The target is the polymerase beta nucleotidyltransferase domain-containing protein from Saganbacteria, and the sequence shown may be one domain of it. Proteins of this family transfer nucleotides onto other molecules. The binder is a nanobody, a single antibody domain that usually reaches its target through three loops, CDR1, CDR2 and CDR3. Structures and binding outcomes alike are calculated here, not measured, so whether any of these designs really binds is unknown. Residues are numbered sequentially along each chain.

Target sequence: MRSAMIADEKTIKNSIEFIKDKISPEKIYLFGSYAKGNPTAASDLDFLIIKTTTLPKHKRAWPLYSLDKSKKIGFPIGIDFIVYTPEEFNIQINEPNSLAGEVARTGKLLYERK

Starting nanobody: EVQLVESGGGLVQPGGSLRLSCAASGSTSGIRAKAWYRQAPGKGRELVAGITRYGSTPYADSVKGRFTISRDNAKNTLYLQMNSLRPEDTAVYYCAFGLRATFRIGAMDYWGQGTLVTVSS

The site on the target combines two kinds of surface. One is a helical patch with exposed aromatic rings, chiefly Trp62 and Tyr65, with His58 and Ala61 close by. The other is an acidic, partly strand-built region containing Asp44, Asp46 and Asp80, bordered by the loop Pro76-Ile77-Gly78.

In the starting design, CDR2 covers the helical patch: Thr52, Ser56 and Pro58 of the binder pack against Tyr65, and Tyr59 packs against Trp62. Arg32 in CDR1 forms a salt bridge with Asp44. In CDR3, Ala101 pairs backbone to backbone with Ile79, Arg100 rests on Ile77, and Phe103 packs on Tyr65. This is the first working design, and each new design is compared with the best one so far.

## Design 1: Thr52Asn + Gly55Leu

Both mutations fall in CDR2, and together they are predicted to be strongly deleterious, so the working design stays as it is. Before the change, Thr52 packs on the target's Tyr65, while Gly55 only skims His58. The model gives no trustworthy placement for the new side chains, so their contacts cannot be read. A plausible reason is that leucine adds bulk where glycine had none, but the pair is tested together and neither mutation can be singled out.

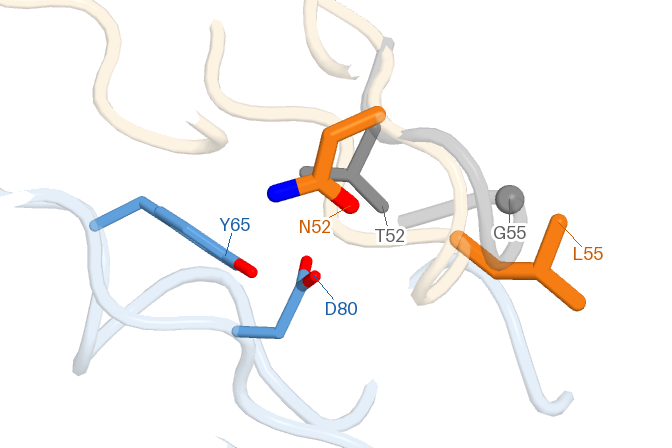
Thr52Asn + Gly55Leu laid onto the earlier design's pose, with old side chains gray, new ones orange, and the target's Tyr65 and Asp80 blue. In every panel, a dashed line is a polar contact in that particular model; only those that persist from model to model count as bonds in the text.

## Design 2: Gly55Pro

This CDR2 mutation stands alone, and computed binding goes down plainly; the working design keeps Gly55. The glycine makes only slight contact with the target's His58, so little direct contact is at stake. The variant's pose is too uncertain to interpret. Proline is both larger and more rigid than glycine, and that may be what this turn of the loop tolerates poorly.

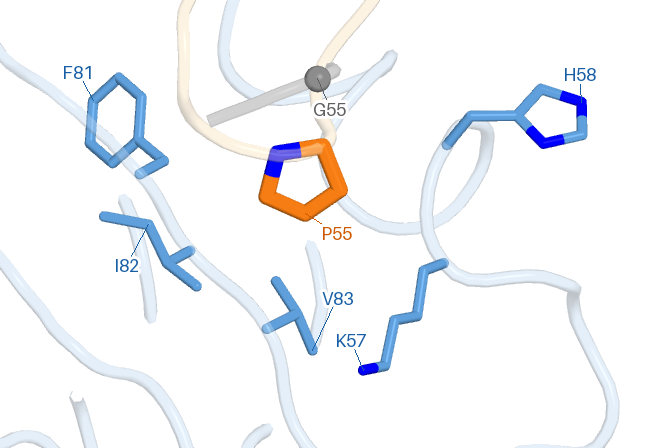
Gly55Pro laid onto the earlier design's pose, near the target's Lys57, His58, Phe81, Ile82 and Val83.

## Design 3: Ser56Thr

Here a CDR2 serine gains one methyl group, and the mutation is predicted to be beneficial by a plain margin. It becomes part of the working design. Ser56 packs on the target's Tyr65; Thr56 keeps that contact and adds Ala61. Elsewhere, Arg100 of the binder loses its packing on Ile77. The extra methyl probably suits this largely nonpolar helical patch, while the threonine stays small.

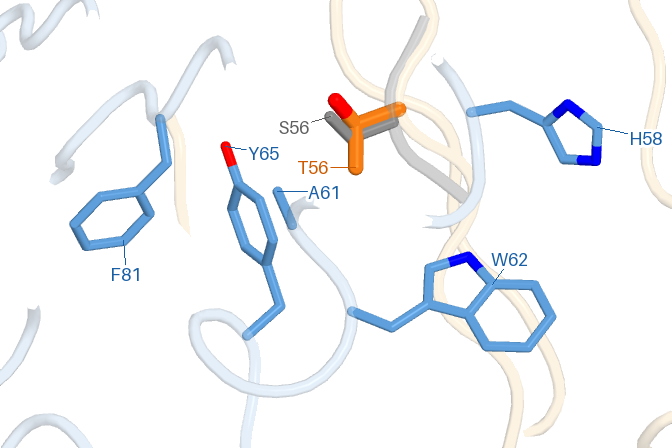
Ser56Thr beside the target's His58, Ala61, Trp62, Tyr65 and Phe81.

## Design 4: Gly30Ser + Pro58Gly

One mutation is in CDR1 and the other in CDR2. Together they are predicted to strengthen binding by a large margin, and both are carried forward. Residue 30 has no steady target contact before or after. Pro58 packs on the target's Tyr65, whereas Gly58 merely grazes Trp62.

The larger changes lie elsewhere. Arg32 keeps its salt bridge with Asp44 and gains others with Asp46 and Asp80, and Leu47 now packs on Trp62. In exchange, Arg53 loses a salt bridge with Asp80, Thr57 loses a backbone hydrogen bond to Trp62, and Tyr59 no longer packs on that tryptophan. The richer charge pairing of Arg32 may account for the gain, but the test does not show which mutation brings it about.

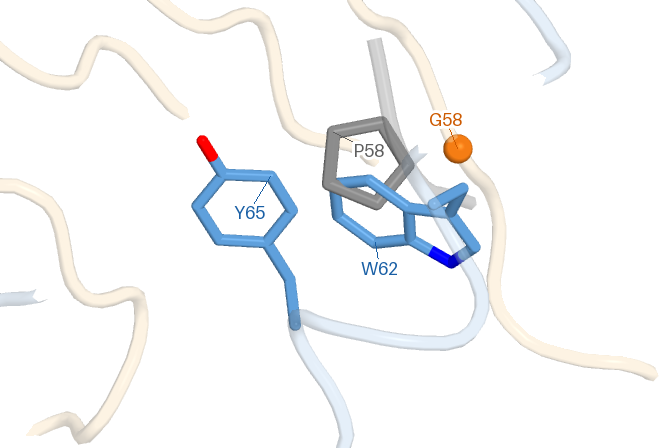
Pro58Gly beside the target's Trp62 and Tyr65.

## Design 5: Arg32Leu + Tyr54Val

These mutations replace a charged CDR1 residue and an aromatic CDR2 residue with smaller nonpolar ones. Predicted affinity decreases sharply, and neither is kept. In the working design, Arg32 forms salt bridges with the target's Asp44, Asp46 and Asp80, while Tyr54 packs on Asp80 and Ile82. No reliable pose is available for the variant. Still, leucine carries no charge and cannot form salt bridges with the three aspartates, which likely contributes to the loss; the share due to Tyr54Val remains unknown.

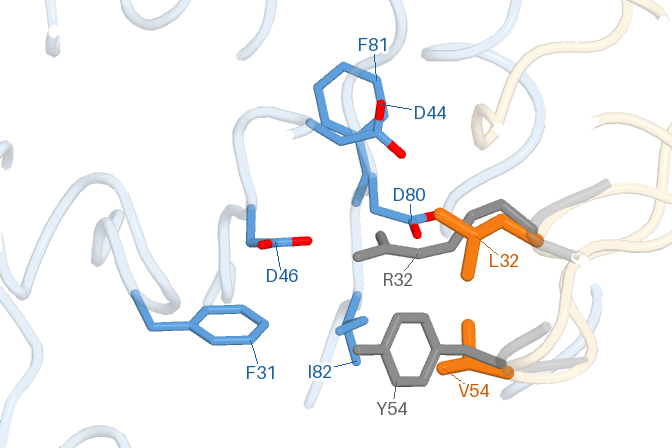
Arg32Leu + Tyr54Val laid onto the earlier design's pose, with the target's Phe31, Asp44, Asp46, Asp80, Phe81 and Ile82.

## Design 6: Gly50Asp + Phe103Ile

The first mutation puts a negative charge in CDR2, and the second removes an aromatic ring from CDR3. The combination is predicted to weaken binding greatly, so the working design is unchanged. Gly50 lies lightly against the target's Trp62, and Phe103 packs on both Trp62 and Tyr65. The new contacts cannot be modelled with confidence. Losing a ring that faces two other rings is one likely cost, though the buried or crowded charge of Asp50 could matter too, and the two effects are not separated.

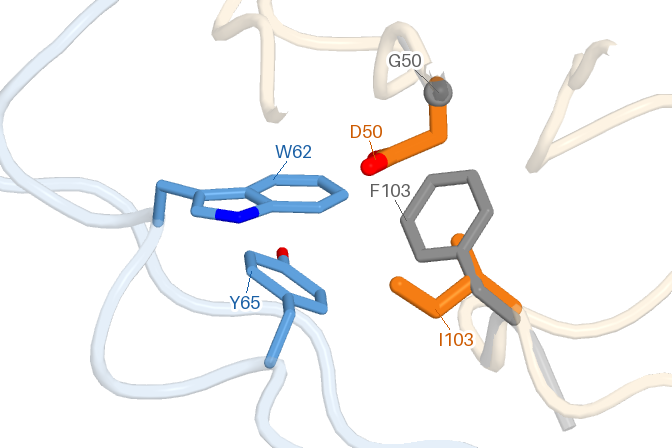
Gly50Asp + Phe103Ile laid onto the earlier design's pose, with the target's Trp62 and Tyr65.

## Design 7: Arg100Asn

At this CDR3 position a long, charged side chain gives way to a short, polar one. The mutation is predicted to be beneficial, plainly so, and Asn100 enters the working design. The arginine side chain hydrogen-bonds to the backbone of the target's Ala41 and Ala42 and packs on Ala42 and Ile77. Asparagine keeps the bond to the Ala42 backbone, adds one to Asp44, and packs on Asp44 and Ile77. The binder's Ala101 loses its packing on Gly78. Asparagine's compact polar group seems well matched to a spot that offers both backbone and an acidic side chain.

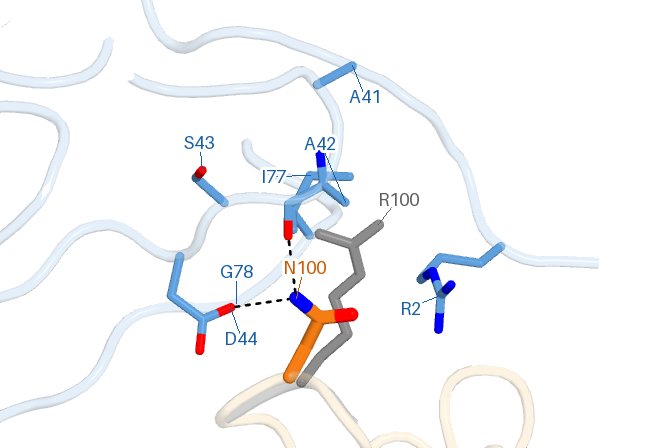
Arg100Asn among the target's Arg2, Ala41, Ala42, Ser43, Asp44, Ile77 and Gly78.

## Design 8: Asn100Tyr

The same CDR3 position now receives a large aromatic residue, and computed binding goes down by a wide margin. Asn100 stays. Tyr100 packs on the target's Arg2, Ala42 and Ile77, so it is hardly short of neighbors. What disappears is the pair of hydrogen bonds that Asn100 makes to the Ala42 backbone and to Asp44. The result suggests that added packing does not make up for lost polar contacts here.

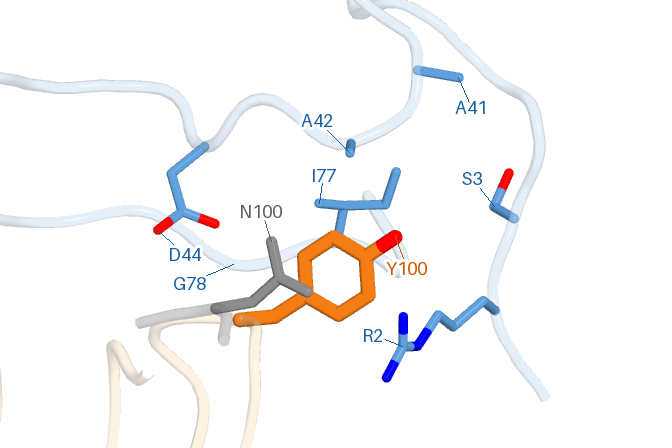
Asn100Tyr among the target's Arg2, Ser3, Ala41, Ala42, Asp44, Ile77 and Gly78.

## Design 9: Arg53Lys + Gly58Trp

Both mutations are in CDR2: one swaps two positively charged residues, the other replaces the smallest residue with the largest. Together they are predicted to be strongly deleterious, and the working design stands. Arg53 has only a glancing contact with the target's Asp80, and Gly58 a similar one with Trp62. The variant's pose is not dependable. Since lysine preserves the charge, the bulk of tryptophan is the likelier problem, but this pairing alone cannot prove it.

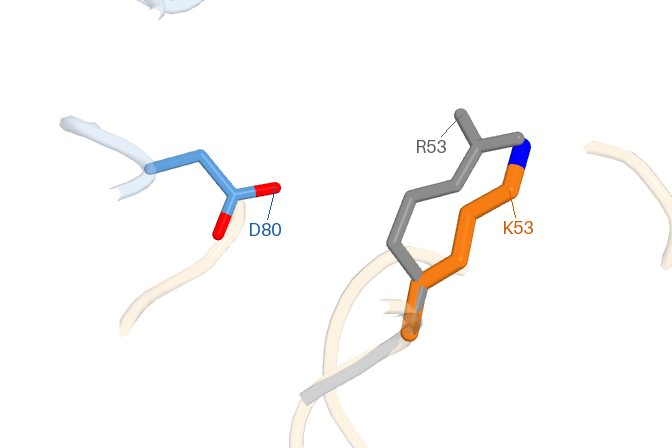
Arg53Lys, from the double mutant, laid onto the earlier design's pose beside the target's Asp80.

## Design 10: Gly55Arg + Phe103Glu

A large charged residue enters CDR2 while an acidic one replaces the CDR3 phenylalanine. The pair is predicted to weaken binding severely and is not adopted. Gly55 touches the target's His58 only slightly; Phe103 packs on Trp62 and Tyr65. The model does not settle on a believable arrangement for either replacement. A charged glutamate is a poor substitute for a ring against two aromatic residues, which may explain part of the loss, with the contribution of Arg55 left open.

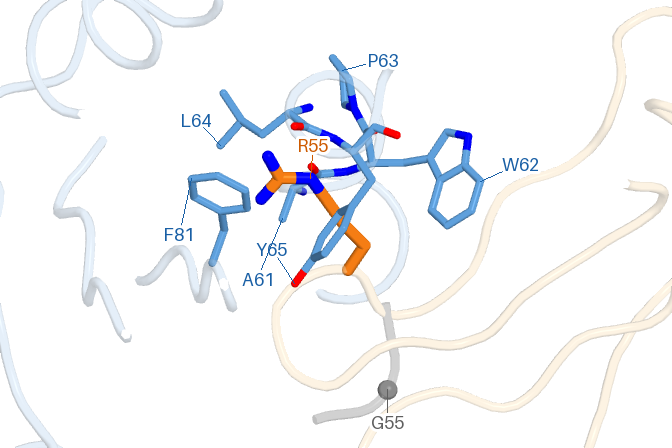
Gly55Arg, from the double mutant, laid onto the earlier design's pose near the target's Ala61, Trp62, Pro63, Leu64, Tyr65 and Phe81.

## Design 11: Arg104Leu

This CDR3 mutation trades a charged side chain for a nonpolar one, and predicted affinity decreases plainly. The working design retains Arg104, whose side chain hydrogen-bonds to the backbone of the target's Pro76. Leu104 has only faint contact with Leu67 and Ser70. Leucine's side chain cannot hydrogen-bond, so the missing bond is a reasonable explanation.

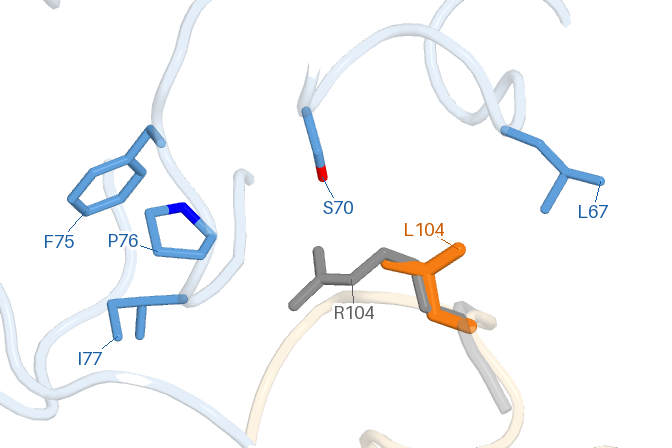
Arg104Leu near the target's Leu67, Ser70, Phe75, Pro76 and Ile77.

## Design 12: Arg104Pro

Proline at the same position is predicted to be strongly deleterious, and Arg104 is kept again. Pro104 makes no lasting contact with the target, so the hydrogen bond to the Pro76 backbone is gone. In addition, the binder's Asn100 stops packing on Ile77. Besides lacking a polar side chain, proline is rigid, and it may disturb the surrounding loop.

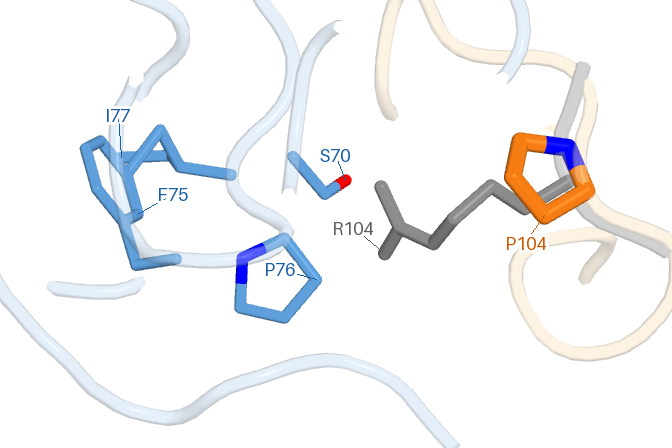
Arg104Pro near the target's Ser70, Phe75, Pro76 and Ile77.

## Design 13: Asn100Ser

Serine is smaller than asparagine but still polar. Even so, the mutation is predicted to weaken binding, by a plain margin, and Asn100 remains. Ser100 keeps a hydrogen bond to the target's Asp44 and makes a new one to the Gly78 backbone. It gives up the bond to the Ala42 backbone and the packing on Asp44 and Ile77, and Arg104 loses its bond to the Pro76 backbone. Serine is probably too short to serve all of asparagine's contacts at once.

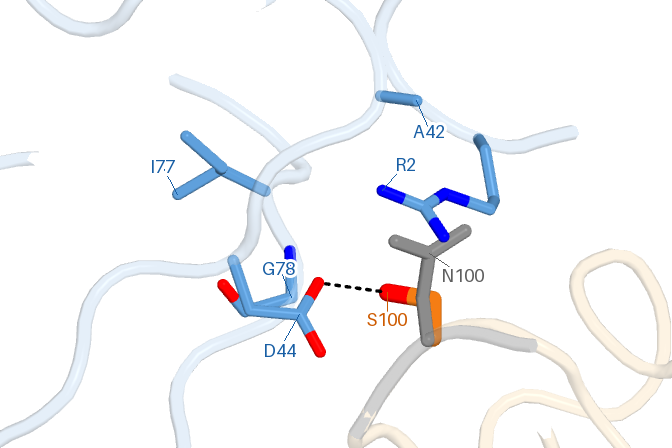
Asn100Ser near the target's Arg2, Ala42, Asp44, Ile77 and Gly78.

## Design 14: Thr102Asn

This CDR3 mutation is predicted to be neutral, and the working design keeps Thr102. The threonine brushes the target's Ile77 and Gly78. Asn102 instead hydrogen-bonds to the backbone of Pro76 and Ile77, yet Arg104 loses its own bond to the Pro76 backbone. The new polar contacts and the lost one may roughly cancel.

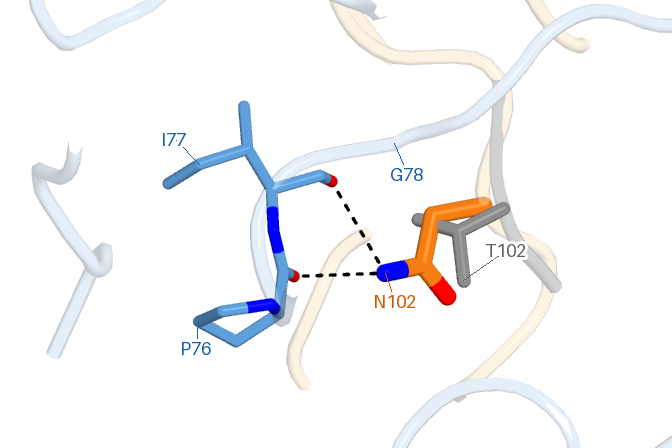
Thr102Asn beside the target's Pro76, Ile77 and Gly78.

## Design 15: Gly58Trp

Tryptophan at CDR2 position 58 is now tested by itself, and computed binding goes down heavily. Gly58 stays. The glycine makes just a light contact with the target's Trp62, and the replacement has no well-defined pose. This design shows that the tryptophan is harmful in the predictions without any help from Arg53Lys, most likely because of its size.

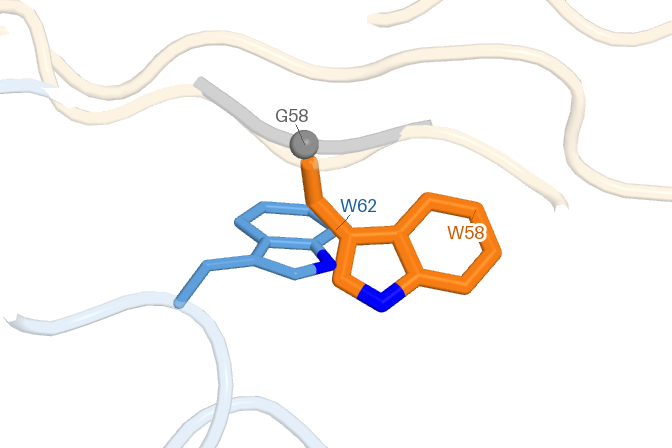
Gly58Trp laid onto the earlier design's pose beside the target's Trp62.

## Design 16: Thr56Ser

This mutation takes away the methyl group at CDR2 position 56, and it is predicted to weaken binding by a large margin. Thr56 is retained. In the working design it packs on the target's Ala61, Trp62 and Tyr65. Ser56 has only loose contact with those residues and with His58 and Phe81, and the binder's Leu47 loses its packing on Trp62. The smaller side chain likely fills this nonpolar patch less well.

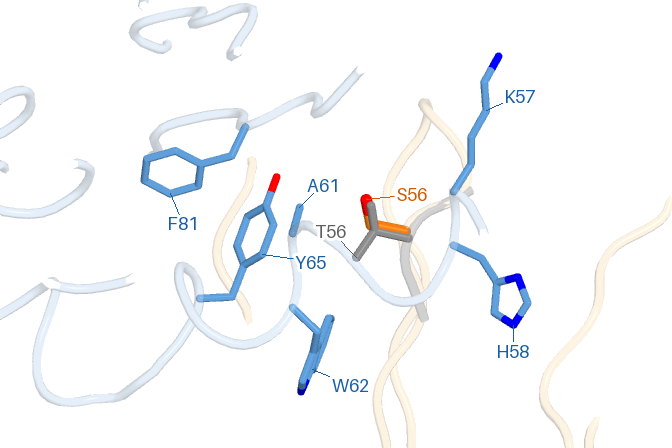
Thr56Ser beside the target's Lys57, His58, Ala61, Trp62, Tyr65 and Phe81.

## Design 17: Gly58Ser

The change at CDR2 position 58 is small this time, yet it is predicted to be strongly deleterious, and the glycine stays. Gly58 merely skims the target's Trp62, and the serine variant lacks a reliable pose, so the contacts do not explain the size of the loss. Perhaps even a small side chain is unwelcome here.

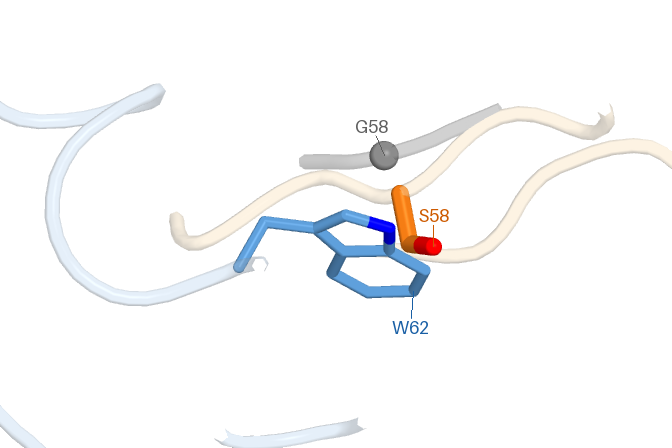
Gly58Ser laid onto the earlier design's pose beside the target's Trp62.

## The best design and what this target wants

The overall best is the working design reached with Arg100Asn. It carries Gly30Ser, Ser56Thr, Pro58Gly and Arg100Asn, and its predicted binding is much stronger than the starting design's.

Final nanobody: EVQLVESGGGLVQPGGSLRLSCAASGSTSSIRAKAWYRQAPGKGRELVAGITRYGTTGYADSVKGRFTISRDNAKNTLYLQMNSLRPEDTAVYYCAFGLNATFRIGAMDYWGQGTLVTVSS

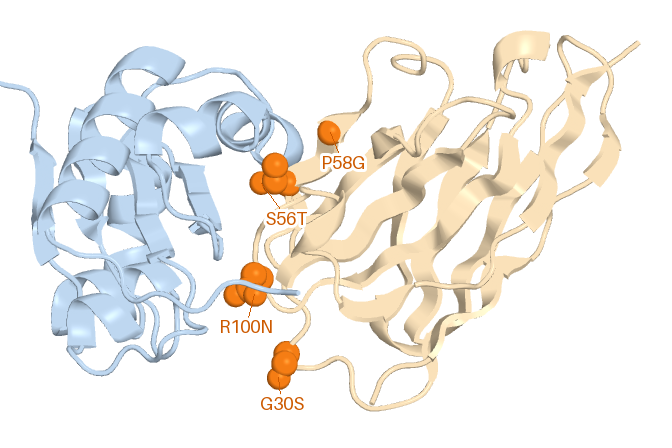
The whole final complex, with the target pale blue, the binder pale orange, and the side chains that differ from the start as orange spheres.

For the acidic region, the predictions favor a positive charge at position 32, where arginine reaches Asp44, Asp46 and Asp80. The evidence against leucine there comes from a double mutant, so it is suggestive only. At position 100 they favor asparagine, a compact polar residue that bonds to both the Ala42 backbone and Asp44; arginine, tyrosine and serine all fare worse. Arginine at 104 is preferred over leucine and proline, in keeping with its bond to the Pro76 backbone. Position 102 is more forgiving, since threonine and asparagine come out alike.

For the helical patch, the predictions favor threonine at 56, which beats serine in both directions of the swap. An aromatic residue at 103 suits Trp62 and Tyr65, although isoleucine and glutamate were tried there only alongside other mutations.

Glycine appears best at 55 and 58. Proline at 55 is unfavorable by itself, and leucine and arginine appear only in losing pairs. At 58, tryptophan and serine each lose alone, while the gain from replacing proline came together with Gly30Ser. The predictions therefore advise against adding bulk at these two glycines, and against giving up polar contacts around Asp44 and Pro76 for greater size or greasiness.